Improving a minibinder against 3-deoxy-D-manno-octulosonate 8-phosphate phosphatase

The target is 3-deoxy-D-manno-octulosonate 8-phosphate phosphatase from the FCB group of bacteria.

Target sequence: MVARLKNIRLLLLDVDGVLTDGGVYYSEDGDEMKKFNIQDGYGIVRVQRAGIVVGIITGRVSSIVTRRARELGITHIRQNMEDKVSAYEDILTSQGVTDAETAYIGDDEPDLPVLKRAGFSAAPADAVDAVRRSVSYVCKREGGRGAVREVIDLILRSRRNV

Starting binder: SDEEELALYAKLKGKLKEMVKKYPFLAEVHRLFLNTGLHYFMEHEEVYEKPFRKTMTKFYKKNVLKKYPKYKDIVEEYLDTFIRAFAIWAKHQ

Computed backbone of the complex, before any changes:
Amino acid sequence: MVARLKNIRLLLLDVDGVLTDGGVYYSEDGDEMKKFNIQDGYGIVRVQRAGIVVGIITGRVSSIVTRRARELGITHIRQNMEDKVSAYEDILTSQGVTDAETAYIGDDEPDLPVLKRAGFSAAPADAVDAVRRSVSYVCKREGGRGAVREVIDLILRSRRNV
Amino acid sequence: SDEEELALYAKLKGKLKEMVKKYPFLAEVHRLFLNTGLHYFMEHEEVYEKPFRKTMTKFYKKNVLKKYPKYKDIVEEYLDTFIRAFAIWAKHQ
């Protein structure tokens, strides 16, 4: 039914629309910008302290994502992934974990194949309808506005001292 | 005992799976009940069956009953089975 939350060992995250609000931002000089949420960041540090590995799977390539991941201690990053399932399988194999031990947060149709595999699937409040209809948990908070933190708090609900 | 409770959970979980196999539309019903149940789990220190049943029954009447009027008895059996299974699941988290 639902995987036991205490059995989750791996949390995998999309970036755009999950860690961010899905906006594409450019400076006047044409530099790309991304806005991340500080509460999500604290949550990611906390979940890693509980022994859960965090990874990122994104279809885009961004040095901004690499920098943010480094800041948070995220070591499993897969960028430029046309096929998110391949990246998902690669990370699971490298960590020796199963689908049942994996949580995934996604917001759009490219996430659906992974969301259907993960033992626990979640989506931000503003995820596309097809994704919201398919996941175990639809957040009250939006992408880039604490949705990732909300899922982390749920996963850690049964765990003490984190 | 915890052993008897987990054995009951396994039977209830099996019943839910069998019902979805027989009535595939219950997969959508399950997702709706699960989402509501997980929000309840986040909002309450403990999930006791009686107060949880009150919340889930209210949700069902408001959001699910009108979607499947021809299958009322089947969906209500699914709801009862789900409530019982979820309360055990929550206790063992």

All structures and outcomes here come from computed predictions, and none from measurements.

1. The first step is F41Y, in the binder's second helix. Phe41 lies against the target's Leu154 and Arg157, and its backbone hydrogen-bonds to Arg157. The F41Y change seems to help predicted binding, so it becomes the baseline. Tyrosine keeps the same contacts, which leaves the gain unexplained, though a ring with a polar tip may suit a spot bordered by both leucine and arginine.

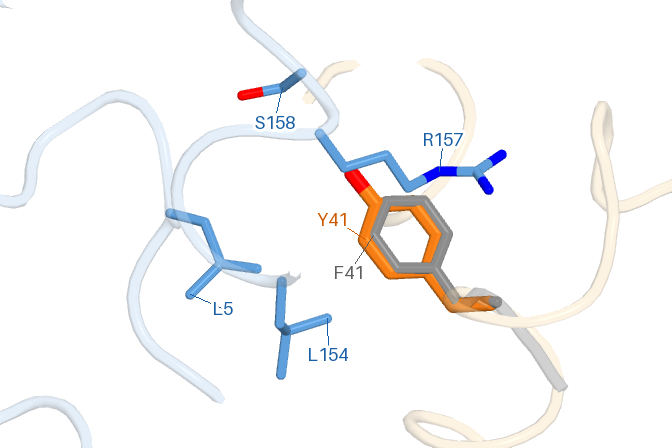
F41Y beside target Leu154 and Arg157, with the old side chain in gray, the new one in orange and target residues in blue. Throughout, dashed lines are the polar contacts of just the one model drawn; the discussion ignores those that don't recur across predictions.

2. This step combines L38F and Q93S. Leu38, in helix 2, rests on target Phe120 and Tyr137, while the binder's C-terminal Gln93 hydrogen-bonds to the backbone of target Leu5. There is reason to expect that the pair makes binding weaker, and it is dropped. Phe38 reaches further, adding target Val2 and Leu154, but Ser93 loses the hydrogen bond and only grazes Ser158. Either mutation could be responsible.

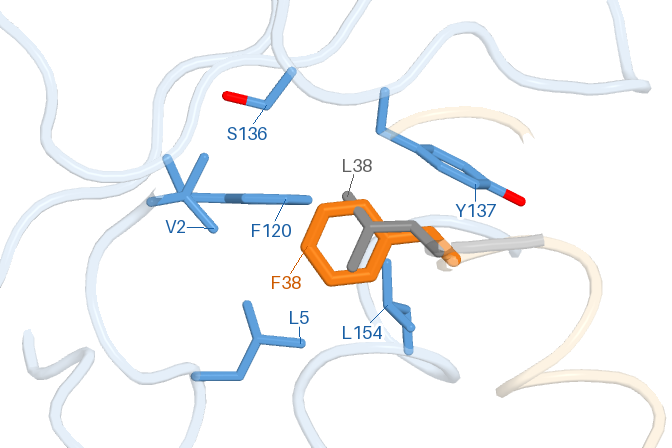
L38F among target Val2, Phe120, Tyr137 and Leu154.

3. Q93L alone replaces the same glutamine, with its bond to target Leu5. If this mutation were made, binding would probably be about the same, so the baseline stays. Leu93 only brushes target Ser158, and binder Leu38 picks up Leu154. The hydrogen bond looks dispensable, which casts suspicion on L38F in step 2 without proving it.

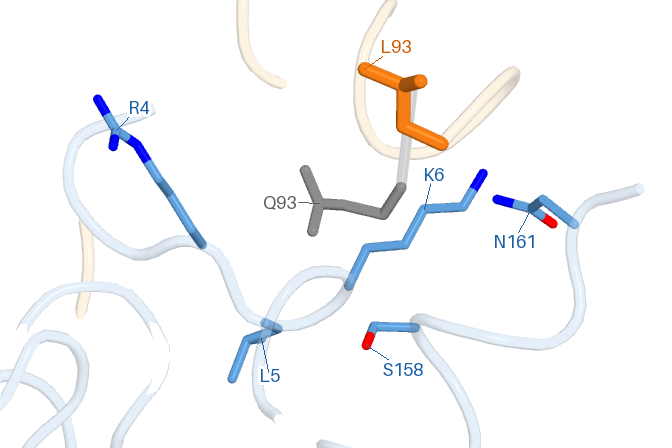
Q93L near target Leu5 and Ser158.

4. Next come E43L and F86L. Glu43, at the end of helix 2, forms a salt bridge with target Lys140, and Phe86, in helix 4, has slight contact with target Met1. Together they seem to hurt predicted binding badly, and neither is kept. The binder can no longer be placed reliably on the target. Leucine cannot pair with a lysine's charge, but shrinking Phe86 could also disturb the binder's own packing, and this step cannot separate the two.

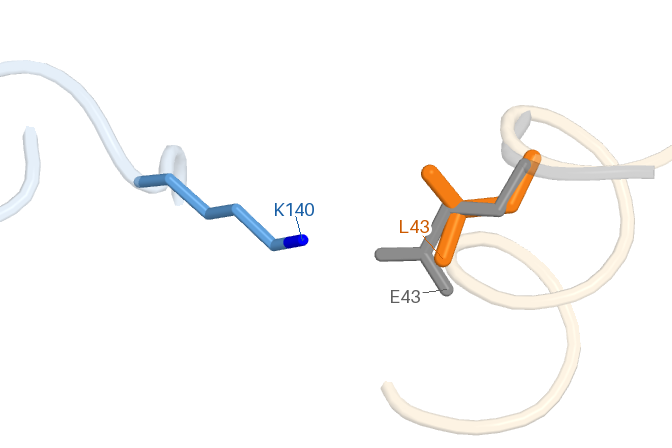
E43L overlaid on the baseline pose, next to target Lys140.

5. R31Y changes a helix 2 arginine that hydrogen-bonds to the backbone of target Arg133 and touches Ser134. There is reason to expect weaker binding, so Arg31 stays. Tyr31 lies along target Ser134, Val135 and Ser136, and binder Asn35 gains contact with Val138, but the bond to Arg133 is gone. A stiff ring probably cannot aim a donor at the target backbone as a flexible side chain can.

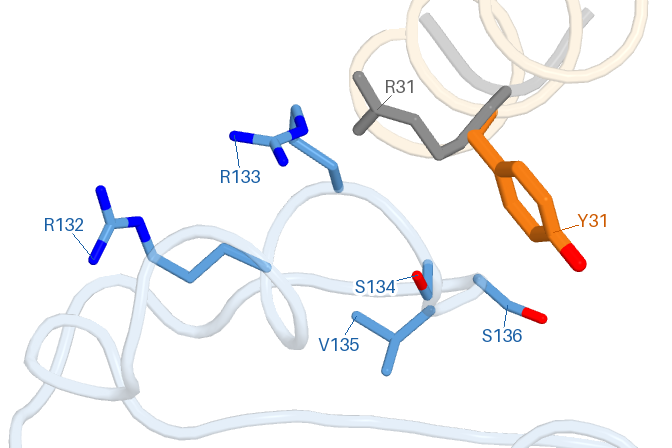
R31Y alongside target Arg133, Ser134, Val135 and Ser136.

6. N35Q and E43D lengthen one helix 2 side chain and shorten another. Asn35 hydrogen-bonds to the backbone of target Val138, and Glu43 pairs with Lys140. If both were made, binding would probably be compromised, and the baseline stands. Asp43 keeps the salt bridge, while Gln35 bonds to the backbone of target Val135, Ser136 and Val138 and touches Tyr137. Binder Leu38, however, loses target Phe120. Perhaps the new lengths shift the helix, trading hydrophobic packing for polar contacts, though neither mutation can be blamed alone.

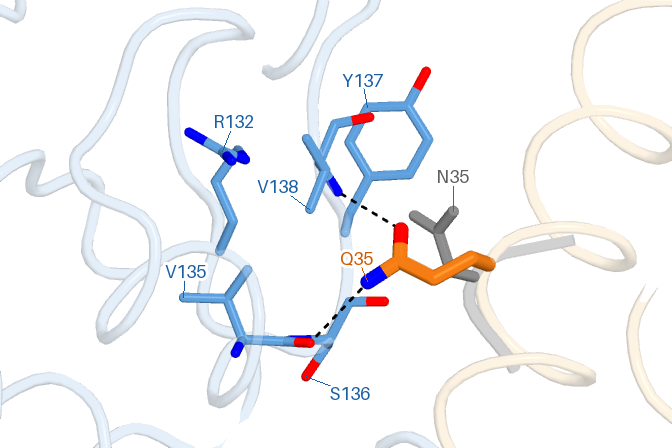
N35Q beside target Val135, Ser136, Tyr137 and Val138.

7. Y41A removes the binder's ring that lies against target Leu154 and Arg157. The change seems to hurt a great deal in the prediction and is discarded. No dependable binding position emerges. Alanine still has the backbone that bonded to Arg157, so the missing piece is probably the broad surface that phenylalanine and tyrosine both supply.

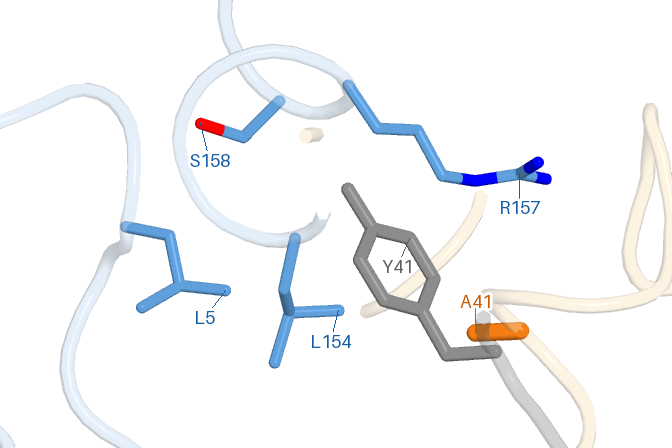
Y41A near target Leu154 and Arg157.

8. L16F is in the binder's first helix, where Leu16 only just reaches target Met1. There is reason to expect that it makes binding neither stronger nor weaker, and it is not carried forward. Phe16 makes fuller contact with Met1, but extra packing on a possibly mobile chain end may be worth little.

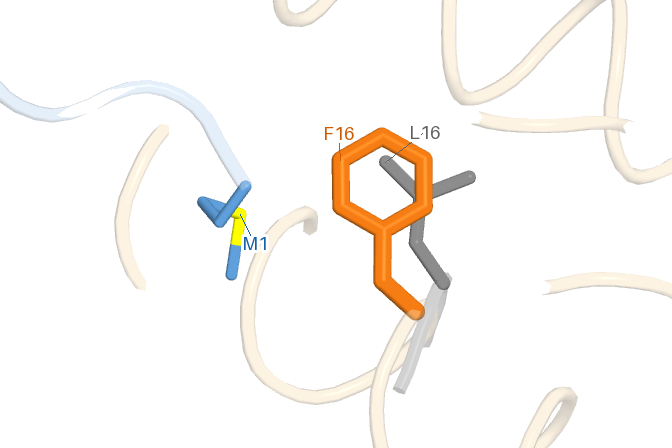
L16F next to target Met1.

9. L34D puts an acid in helix 2, where leucine contacts target Val2 and Ser136. If it were made, binding would probably be severely compromised, so Leu34 stays. The model no longer settles on a trustworthy complex. Burying a charge against valine is likely costly, and aspartate is also a poorer helix former than leucine.

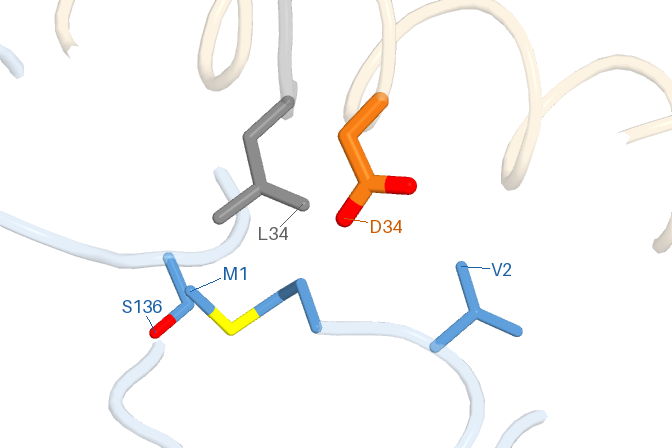
L34D near target Val2 and Ser136.

10. One helical turn along, L38S replaces the leucine resting on target Phe120 and Tyr137. The change seems to do heavy damage to predicted binding and is rejected. The binder's placement becomes uncertain. Small, polar serine presumably leaves those aromatic rings uncovered. Since the variant carrying phenylalanine here also fell short, a medium-sized hydrophobic residue looks the safest fit.

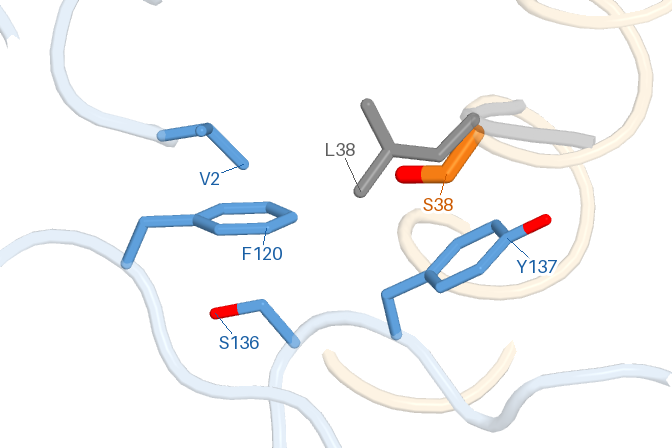
L38S overlaid on the baseline pose, near target Phe120 and Tyr137.

11. This step pairs R31Q with H92F. Arg31 bonds to the backbone of target Arg133 and touches Ser134, while His92, in helix 4, bonds through its own backbone to target Arg4. There is reason to expect that the pair makes binding stronger, and both join Tyr41 in the baseline. Gln31 hydrogen-bonds to the backbone of target Arg132 and Val135 and leans on Arg133, and Phe92 keeps the bond to Arg4. A neutral amide could avoid repulsion from the target's arginines while still donating hydrogen bonds, but the credit cannot be divided between the mutations.

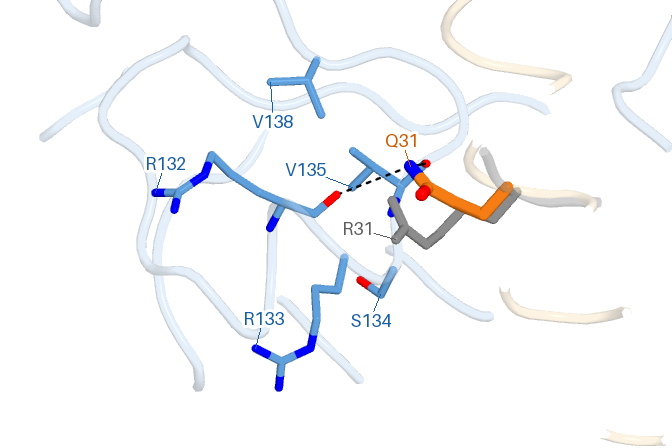
R31Q beside target Arg132, Arg133 and Val135.

12. Q31E swaps that amide, bonded to target Arg132 and Val135, for an acid of nearly the same shape. If it were made, binding would probably suffer, so Gln31 is retained. Glu31 loses those bonds and only skims target Val135 and Ser136. Binder Leu38 also loses Ser136, while Gln93 gains Ser158. Nearby arginines might seem to invite an acid, but the real partners are probably backbone carbonyls, which need a donor that charged glutamate lacks.

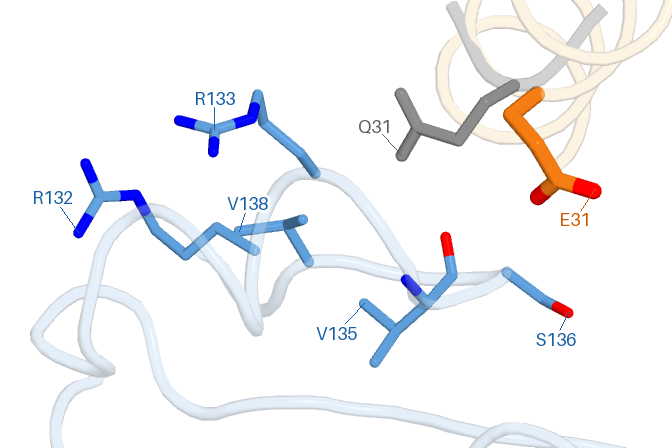
Q31E near target Arg132, Arg133, Val135 and Ser136.

13. N35Y replaces the binder asparagine that touches target Val138 and bonds to its backbone. The change seems to hurt predicted binding sharply and is not kept. No convincing docked arrangement remains. The ring is probably too bulky this close to the target's main chain, and it removes the amide that made the bond.

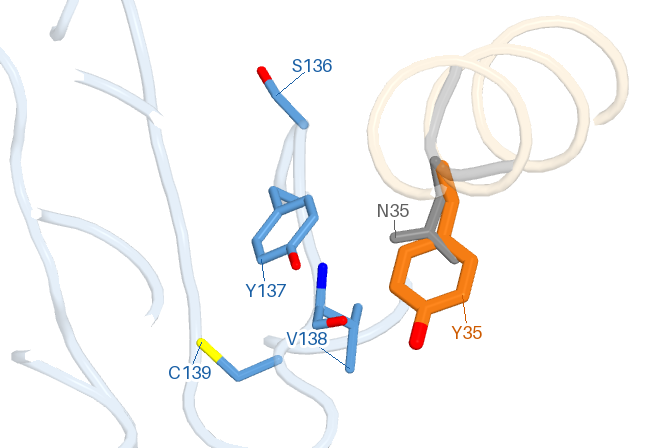
N35Y overlaid on the baseline pose, beside target Ser136, Tyr137 and Val138.

14. H44E is in the loop after helix 2, where the backbone of His44 bonds to target Arg157. There is reason to expect much weaker binding, and the baseline is unchanged. The complex cannot be modelled with confidence. The contacts do not explain this, since glutamate offers the same backbone. One guess is that another acid between the binder's Glu43 and Glu45 distorts the loop.

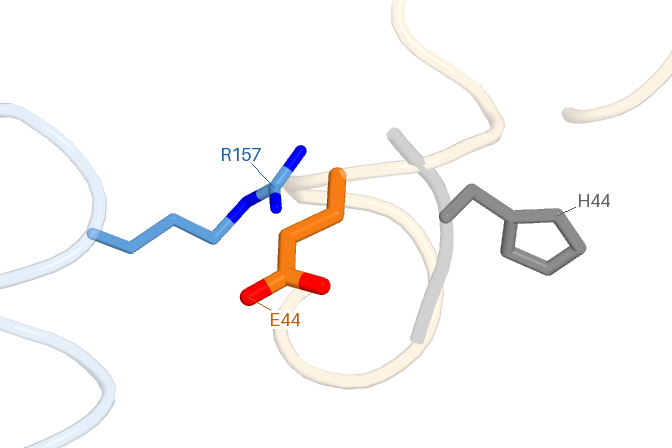
H44E overlaid on the baseline pose, next to target Arg157.

15. W89Y changes a helix 4 tryptophan that covers target Val2 and Leu5. If it were made, binding would probably be little affected, so Trp89 stays. Tyr89 keeps Val2, gives up Leu5, touches Met1 and hydrogen-bonds to the backbone of Ala3. The gains and the loss appear to cancel, suggesting that either ring will do.

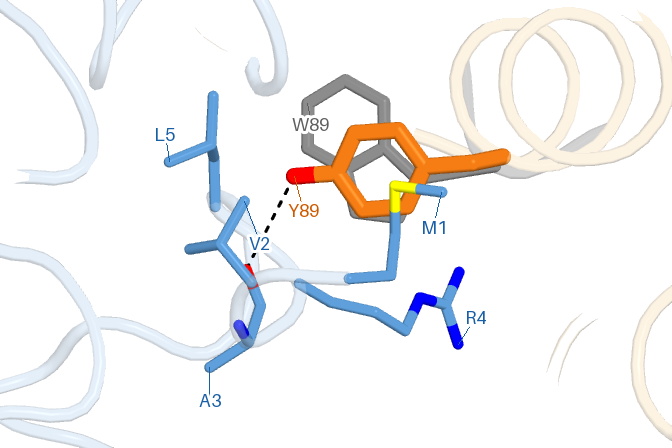
W89Y among target Met1, Val2, Ala3 and Leu5.

16. K13D reverses the charge of a helix 1 lysine that lies against target Met1. The change seems to help predicted binding and enters the baseline. Asp13 hydrogen-bonds to the backbone of Met1. Binder Tyr9 now touches Met1 too, and Trp89 bonds to the backbone of Val2, although Phe92 loses its bond to Arg4. An acid plausibly suits the target's positive amino terminus, an advantage that could depend on the real chain beginning there.

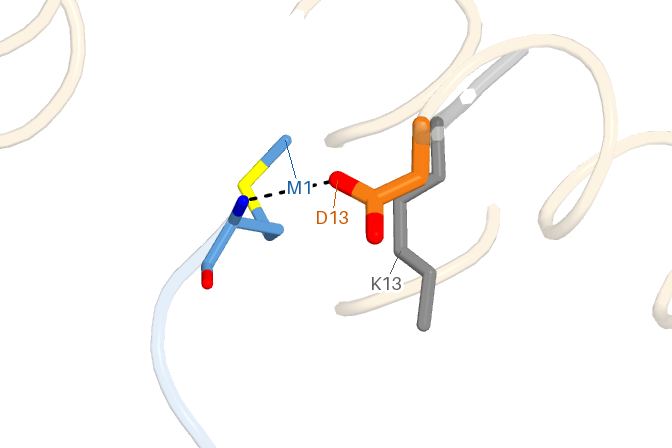
K13D next to target Met1.

17. H39Y alters a helix 2 histidine that hydrogen-bonds to target Tyr137 and the backbone of Val138, and touches Tyr137 and Lys140. There is reason to expect that it makes binding far weaker, so His39 stays. Tyr39 keeps the other contacts but loses the bond to Tyr137. Binder Gln31 also loses its bonds to Arg132 and Val135, and Asn35 its packing against Val138, while Phe92 regains its bond to Arg4. The longer ring probably pushes helix 2 out of position.

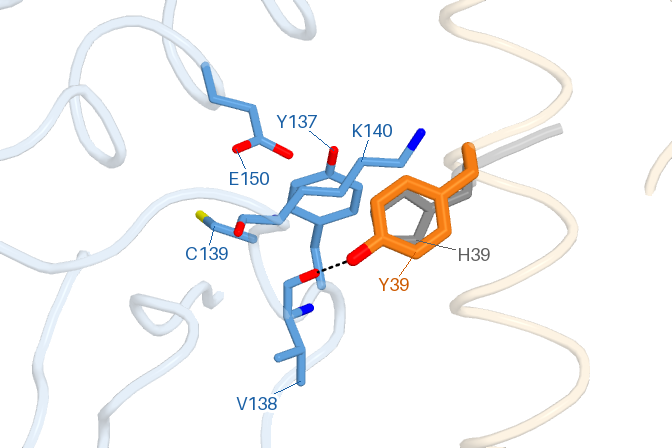
H39Y beside target Tyr137, Val138 and Lys140.

The best design overall is the baseline from step 16, carrying K13D, R31Q, F41Y and H92F. It has a confidently modelled interface and is predicted to bind far better than the starting binder.

Final binder: SDEEELALYAKLDGKLKEMVKKYPFLAEVHQLFLNTGLHYYMEHEEVYEKPFRKTMTKFYKKNVLKKYPKYKDIVEEYLDTFIRAFAIWAKFQ

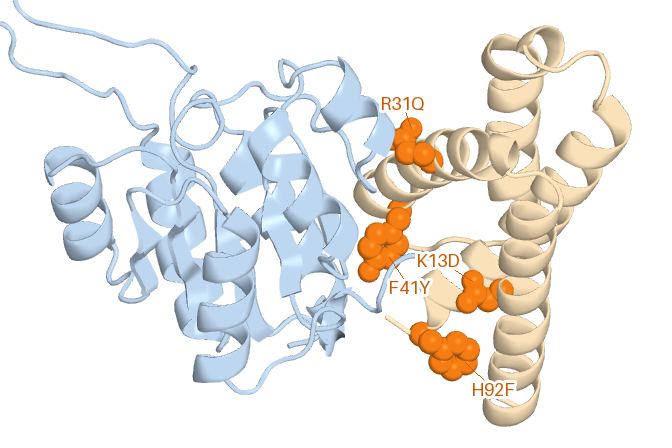
The whole final complex, with the target in pale blue, the binder in pale orange and the side chains that differ from the start as orange spheres.

For this target, the predictions favor an interface carried by binder helix 2, with hydrophobic residues along one face. That means leucine at 34 against target Val2 and Ser136, leucine at 38 against Phe120 and Tyr137, and an aromatic ring at 41, preferably tyrosine, against Leu154 and Arg157. Binder Met42 adds contact with Asp153 and Leu154, though it is untested.

Alongside these, the predictions favor well-fitted polar side chains facing the target's Arg132 to Lys140 stretch: glutamine at 31, asparagine at 35 and histidine at 39. Glu43 is worth keeping opposite Lys140, although it is never changed alone, as is His44 in the following loop. At the target's amino terminus, aspartate is favored at binder position 13, while positions 16, 89 and 93 tolerate the single substitutions tried. Phe92 comes along with Gln31, and its own value is unknown.

The predictions argue against small or charged replacements in the hydrophobic patch, tyrosine at 31, 35 or 39, and glutamate at 31 or 44. Extra contacts alone are a poor guide, because several variants gain them with no improvement in predicted binding.